# Designing a nanobody against a Collimonas MoaF-like protein

Our target is a MoaF-like domain-containing protein from Collimonas.

Target sequence: MQASAQEAAQTMAPAAVSDSAVGPSAADFPAAGKAVEVVFGDAIIDLNFRDLNTLSIYCRSGIFKGITETVQYTAVKIRPQVYMVYWHEPDSKLNVVHVEDFEHGTVHTNVAYPDGKFVHFKGSIKIVGNAK

Starting nanobody, numbered sequentially along the chain: QVQLQESGGGLVQAGGSLRLSCAASGSIFSLFFVGWYRQAPGKEREQVAGILNSGLTFYADSVKGRFTISRDNDTVYLQMNSLKPEDTAVYYCAALEDPDNPFFSKFIYWGQGTQVTVSS

A model of the two together, with the target as the first chain:
């Protein structure tokens, strides 16, 4: 009885929302396999989307220069050229949601900190080559 | 305004140790981020180590295993062990008070720097 209820709840939740938060990245994500540059203020961050699942993050400038982290990401298609891309950073404990607009070259980052602080920034985004 | 003052620099032989201190005008725990940076003559300033408000620490690859960042209420420390001549630089403490602006250098407060010289 409990196994059936849990199975039904898991099935209903993902199935009732076909684009649920749990699932693989969209296969047509334009940055899959690509190196991406994002800029927020005067900080430059390299996002290497190694495949449809793994993202390596490197801060090239700013106060966090030299920091790297490798995370598991999900890219959800909102509409052509616009993706919601999100991940958890296991080392920093940050939760990050991007809205990446490859048509207009804009990105919105939303960062939730472990202490409950939550920040938003708008920046620029461009694909700069193949992921390393 | 946050005011930072470094101390503890000096001359040391290779293989030796130094401990740097960064005293803040308020509580270190009210700062989102405090970090140590260094600049050798003719080189760009580079990050050495940092500590977030949460207590999470991180290090440049060149100093991992040799340097340790720590803090108490009003001071951030950098313990530097197994020092090498290439560690010679002016060491700076820097802080970001407000996480709302981590991406703009104008919201970063800098100390005056302390000289570290490692002789071979």
């Amino acid at each position: 009885m409990q196994a059936s209820a849990q199975e039904a709840a898991q099935t209903m939740a993902p199935a009732a929302v076909s684009d649920s938060a749990v699932g693989p990245s969209a296969a047509d994500f334009p940055a899959a396999g690509k190196a991406v540059e994002v800029v927020f203020g005067d900080a430059i961050i390299d996002l290497n989307f190694r495949d449809l699942n793994t993202l390596s993050i490197y801060c090239r400038s700013g106060i966090f220069k030299g920091i790297t982290e490798t995370v598991q990401y999900t890219a959800v298609k909102i509409r052509p050229q616009v993706y919601m891309v999100y991940w958890h950073e296991p080392d920093s404990k940050l939760n990050v949601v991007h809205v990446e607009d490859f048509e207009h070259g804009t990105v919105h980052t939303n960062v939730a900190y472990p202490d409950g602080k939550f920040v938003h920034f708008k920046g620029s985004i461009k694909i700069v080559g193949n992921a390393k | 305004q946050v005011q930072l003052q470094e101390s503890g620099g000096g001359l040391v032989q290779a293989g030796g140790s130094l401990r740097l201190s960064c005293a803040a005008s308020g509580s270190i725990f009210s700062l989102f981020f405090v970090g140590w940076y260094r600049q050798a003559p003719g080189k760009e300033r580079e990050q050495v180590a940092g500590i977030l408000n949460s207590g999470l620490t991180f290090y440049a690859d060149s100093v991992k295993g040799r340097f340790t960042i720590s803090r108490d209420n009003d001071t951030v420390y950098l313990q530097m062990n197994s020092l090498k001549p290439e560690d010679t630089a002016v060491y700076y403490c820097a802080a970001l008070e407000d996480p709302d602006n981590p991406f703009f250098s104008k919201f970063i407060y800098w100390g005056q720097g302390t000289q570290v010289t490692v002789s071979s």

Every structure here is predicted, and every change in binding is computed from those structures rather than measured.

Step 1. We change Phe104 to Asn in the binder's CDR3 loop. The starting design has no reliable placement on the target, so we cannot say what the phenylalanine touches. Predicted binding stays about the same. The placement remains uncertain, and the starting design stays as the current lead.

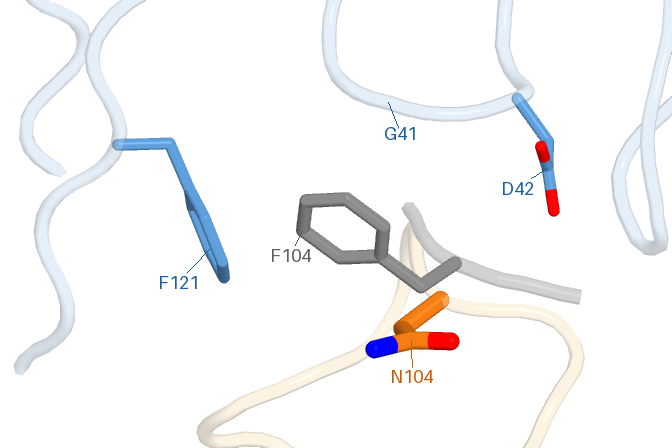
Phe104 to Asn, with the old side chain in gray, the new one in orange, and target residues Gly41, Asp42 and Phe121 in blue. Only one of the repeated predictions is pictured each time, with dashes for its possible hydrogen bonds; the description keeps to bonds found in a majority of the models.

Step 2. In the same loop we take Asp100 to Asn, again with no known partners. This replacement is predicted to diminish binding and is dropped. There are no dependable contacts to explain why.

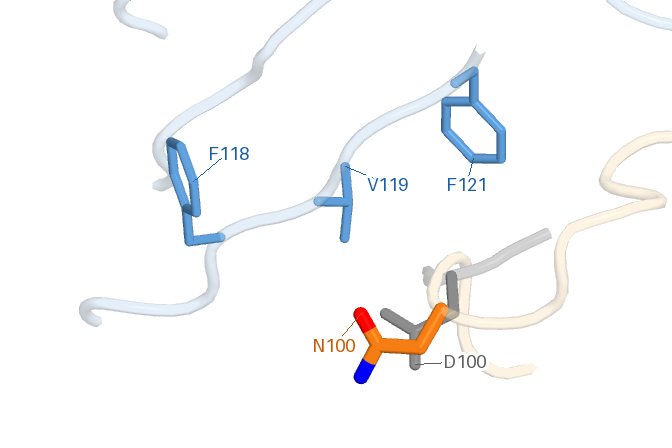
Asp100 to Asn, with target Phe118, Val119 and Phe121.

Step 3. Next comes Pro102 to Ile, at another CDR3 position whose contacts are undefined. The result is expected to be a much stronger binder and becomes the current lead. The nanobody now has a definite placement, with Ile102 against target Phe64 and Phe121. A hydrophobic side chain plausibly suits these rings, though removing proline may also let the loop reshape.

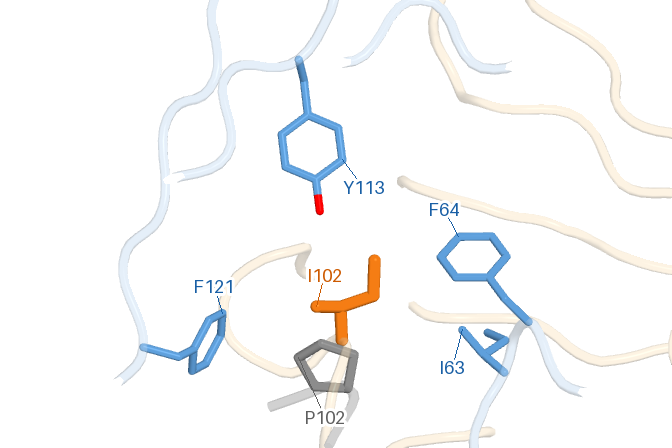
Pro102 to Ile, with target Ile63, Phe64, Tyr113 and Phe121.

Step 4. In CDR2 we change Leu56 to Gly, removing a side chain that rests on target Ser92 and Lys93. This is predicted to boost binding greatly, and we carry it forward. Glycine only grazes target Asp91, Ser92 and Lys93, and binder Ile102 leaves target Phe121. However, binder Leu52 now meets target Leu94 and Tyr113, and binder Ser54 meets target Pro114. Losing bulk probably lets the rest of CDR2 settle in.

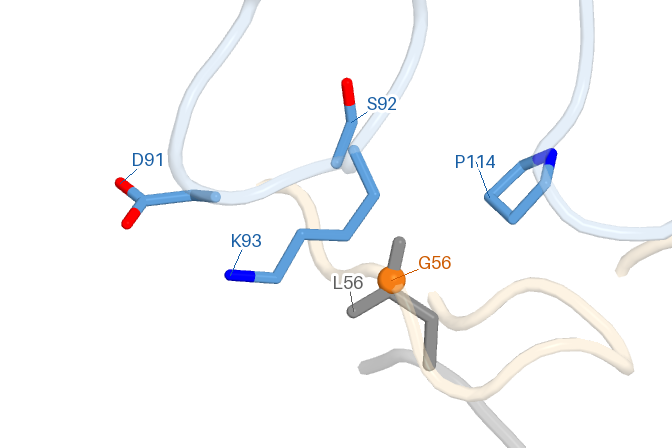
Leu56 to Gly, with target Asp91, Ser92, Lys93 and Pro114.

Step 5. We change Ser54 to Ile, where CDR2 touches target Pro114. The variant is expected to be a weaker binder than the current lead. Isoleucine reaches target Tyr113, Pro114 and Asp115, so wider contact is no guarantee of a better fit. Its greasy bulk may crowd this loop or shield the aspartate from water.

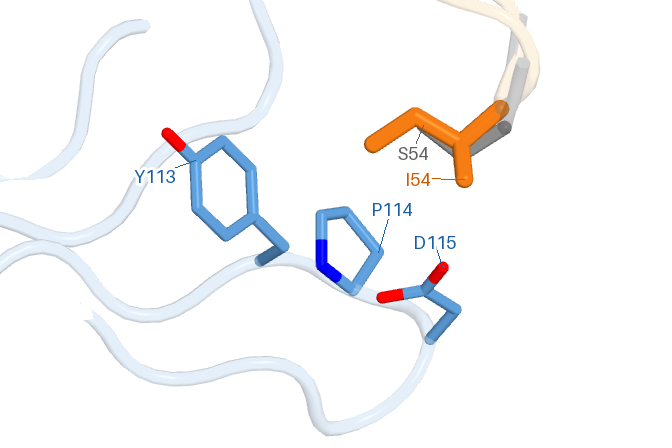
Ser54 to Ile, with target Tyr113, Pro114 and Asp115.

Step 6. At the same spot beside target Pro114, we try Ser54 to Thr. Predicted binding hardly moves, so serine stays. Threonine lies against target Pro114 and Asp115. It is smaller than isoleucine and keeps a hydroxyl, which may be why it is tolerated.

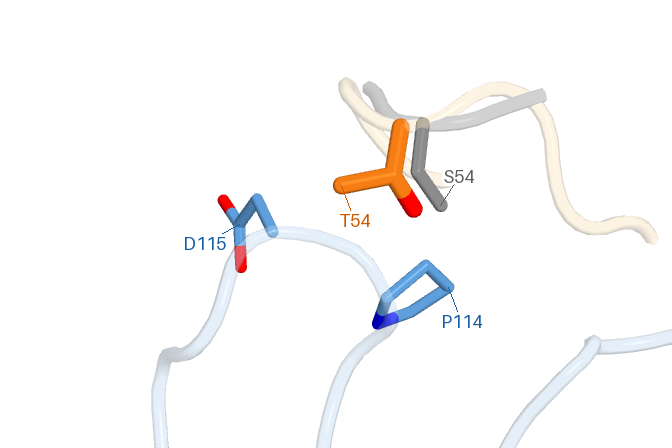
Ser54 to Thr, with target Pro114 and Asp115.

Step 7. Back in CDR3, Pro99 to Ile alters a residue that leans on target Lys117. The replacement is predicted to diminish binding. Isoleucine adds contact with target Tyr113 and Val119, but binder Phe32 loses target Lys117 and binder Phe58 loses target Leu94. Proline's rigidity may hold a loop shape that suits the wider interface.

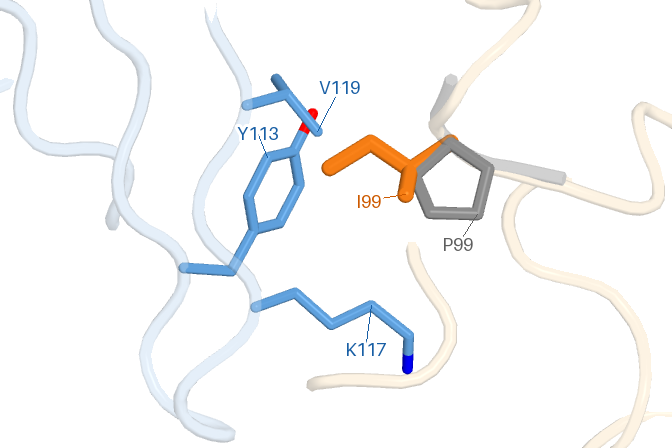
Pro99 to Ile, with target Tyr113, Lys117 and Val119.

Step 8. We take Leu96 to Gln, where CDR3 sits against target Ile63. A much weaker binder is expected. Glutamine finds no lasting partner, and binder Phe33 also loses Ile63, although binder Ile102 picks it up. A polar amide is probably a poor cover for this hydrophobic side chain.

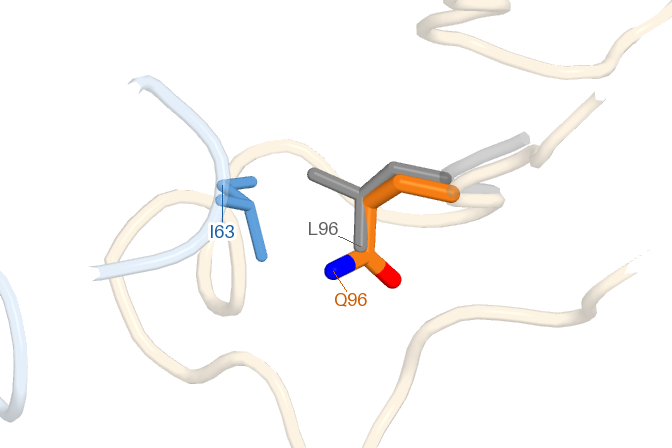
Leu96 to Gln, with target Ile63.

Step 9. In CDR2, Leu52 to Asn changes the residue lying on target Leu94 and Tyr113. This is predicted to diminish binding sharply. Asparagine trades those contacts for a hydrogen bond to the backbone of target Ser92, which apparently cannot repay the lost hydrophobic packing.

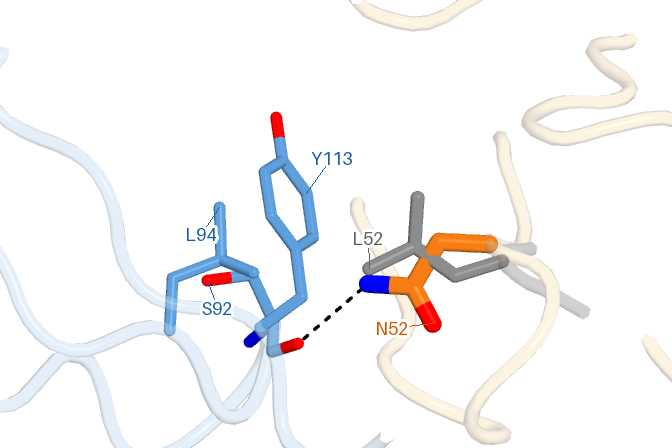
Leu52 to Asn, with target Ser92, Leu94 and Tyr113.

Step 10. We return to the leucine on target Leu94 and Tyr113, now changing Leu52 to Phe. This design is expected to be a weaker binder, so leucine stays. The ring keeps both partners, but binder Phe58 loses target Ser92 and Leu94. The larger side chain probably displaces its neighbor.

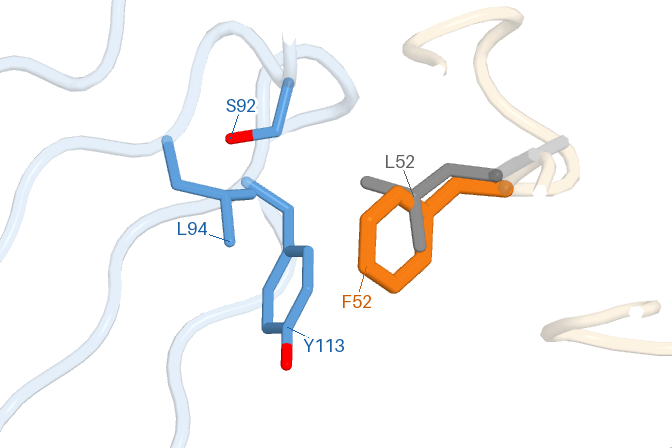
Leu52 to Phe, with target Ser92, Leu94 and Tyr113.

Step 11. In CDR1 we change Phe33 to Leu, where the ring touches target Ile63 and Phe64. Binding is predicted to hold about level, and the current lead stands. Leucine keeps only Phe64, while binder Glu44 gains contact with target Lys65. A smaller hydrophobic residue seems adequate here.

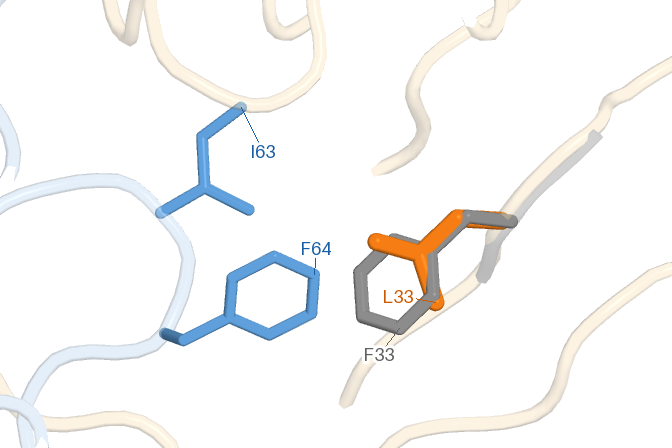
Phe33 to Leu, with target Ile63 and Phe64.

Step 12. Asn101 to Phe changes a CDR3 residue that just brushes target Ile63. No real change in binding is expected, and we keep asparagine. Phenylalanine also does little more than skim Ile63, suggesting that this side chain contributes little to the interface.

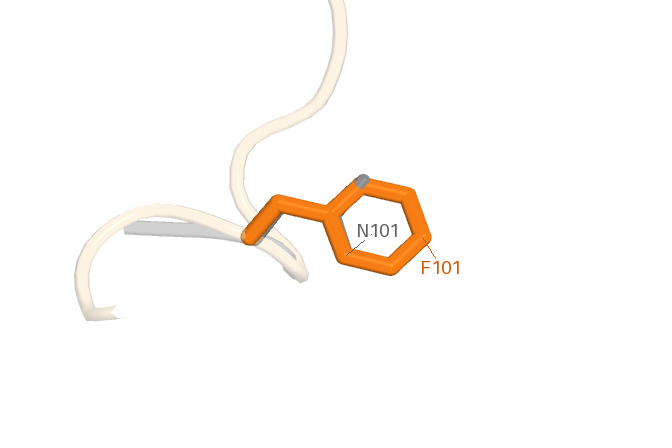
Asn101 to Phe, with no target residue near enough to be drawn.

Step 13. We try Ile102 to Leu in CDR3, where the current lead makes only light contact with target Ile63, Phe64 and Tyr113. The swap is predicted to diminish binding. Leucine settles against target Phe64 and Phe121, but binder Leu96 loses target Ile63 and binder Phe103 loses target Thr109. Moving the branch point may improve local packing at the expense of the rest of the loop.

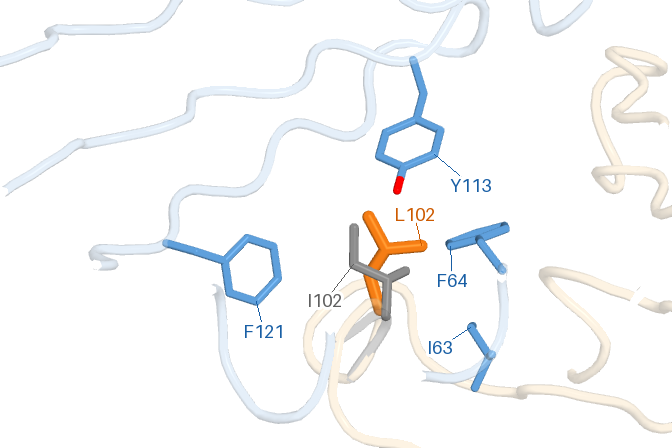
Ile102 to Leu, with target Ile63, Phe64, Tyr113 and Phe121.

Step 14. Next is Gly56 to Arg, where CDR2 passes lightly over target Asp91, Ser92 and Lys93. This variant is expected to be a far weaker binder. Arginine presses against Lys93, bringing positive charges together. Binder Leu52 loses target Leu94, binder Ser54 loses target Pro114, and binder Thr57 loses its backbone hydrogen bond to target Asp91. As with leucine here, bulk probably props the loop away, now with repulsion added.

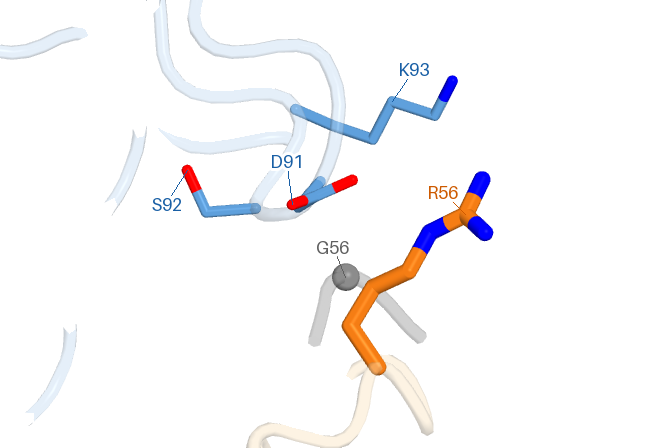
Gly56 to Arg, with target Asp91, Ser92 and Lys93.

Step 15. We change Phe33 to Ser, revisiting the CDR1 contact with target Ile63 and Phe64. The replacement is predicted to diminish binding severely, and the nanobody can no longer be placed reliably. Since leucine is tolerated, the position likely needs hydrophobic bulk more than an aromatic ring.

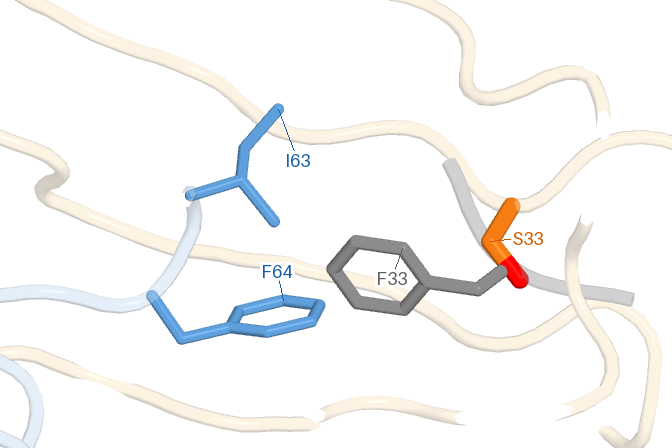
Phe33 to Ser, with target Ile63 and Phe64.

Step 16. In CDR3 we take Phe104 to Asp, whose original ring now rests on target Gly41 and Phe121. Predicted binding is about unchanged, and phenylalanine stays. Aspartate gives up that packing and sits near the like charge of target Asp42. Binder Ile102 regains target Phe121, but the contacts do not clearly explain the tolerance.

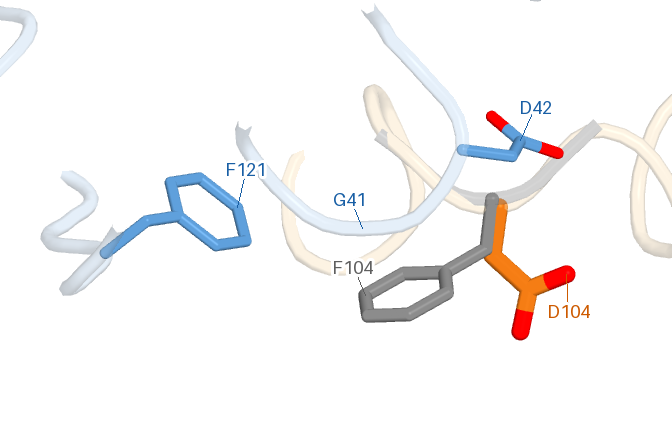
Phe104 to Asp, with target Gly41, Asp42 and Phe121.

Step 17. Ile108 to Leu alters a CDR3 residue lying against target Ile63. This design is expected to be a stronger binder and becomes the current lead. Leucine keeps that contact, while binder Gln47 gains a hydrogen bond to the Ile63 backbone. Binder Glu44 also meets target Lys65, and binder Ser105 meets target Gly62. The different branching may let this target loop seat more snugly.

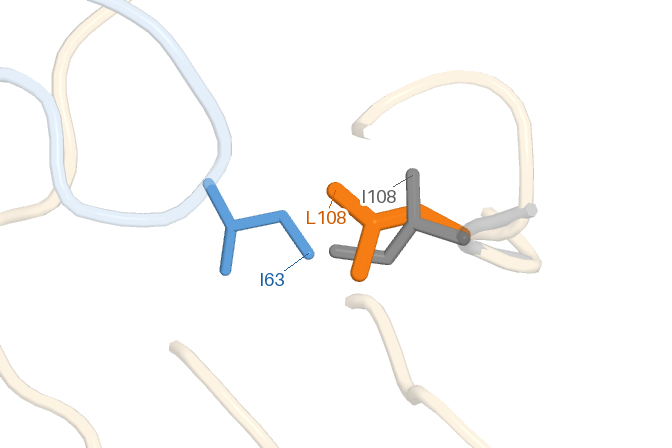
Ile108 to Leu, with target Ile63.

Step 18. We change Phe104 to Gly, where the CDR3 ring still touches target Gly41 and Phe121. This is predicted to diminish binding greatly and is dropped. Glycine only grazes target Asp42 and Ile63. Binder Phe103 loses target Thr109, and binder Gln47 loses its hydrogen bond to Ile63. Aspartate is tolerated in the previous lead, so glycine's flexibility may matter more than the missing ring.

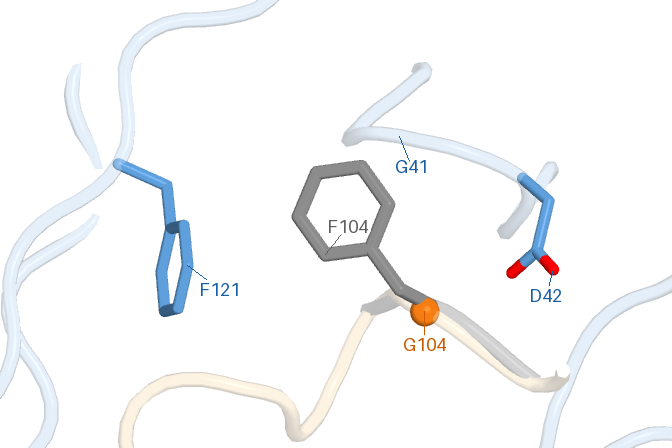
Phe104 to Gly, with target Gly41, Asp42 and Phe121.

The best design combines Pro102 to Ile, Leu56 to Gly and Ile108 to Leu. It has a confidently predicted interface and is expected to be a much stronger binder than the starting nanobody.

Final sequence: QVQLQESGGGLVQAGGSLRLSCAASGSIFSLFFVGWYRQAPGKEREQVAGILNSGGTFYADSVKGRFTISRDNDTVYLQMNSLKPEDTAVYYCAALEDPDNIFFSKFLYWGQGTQVTVSS

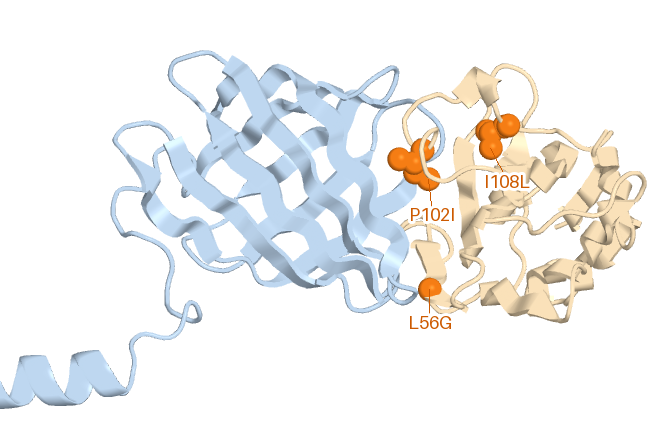
The final complex, with the target in pale blue, the binder in pale orange, and side chains that differ from the start as orange spheres.

So what does this target want? The predictions favor hydrophobic cover for its Ile63 and Phe64, supplied by binder Leu96, Ile102, Leu108 and either Phe or Leu at 33. Shape matters, since isoleucine is preferred at 102 and leucine at 108. In CDR2, they favor Leu52 against target Leu94 and Tyr113, Ser or Thr at 54, and glycine at 56.

The modelled interface also rests on positions we have not varied. Binder Phe58 and Phe103 lie on largely hydrophobic patches, binder Thr57 and Tyr59 form backbone hydrogen bonds, and framework Glu44 makes a salt bridge with target Lys65.

In the binder, the predictions argue against polar residues at 33, 52 and 96, extra bulk at 52, 54 and 56, positive charge at 56, isoleucine in place of Pro99, and glycine at 104. Overall, they favor side chains that fit while leaving their neighbors' contacts intact.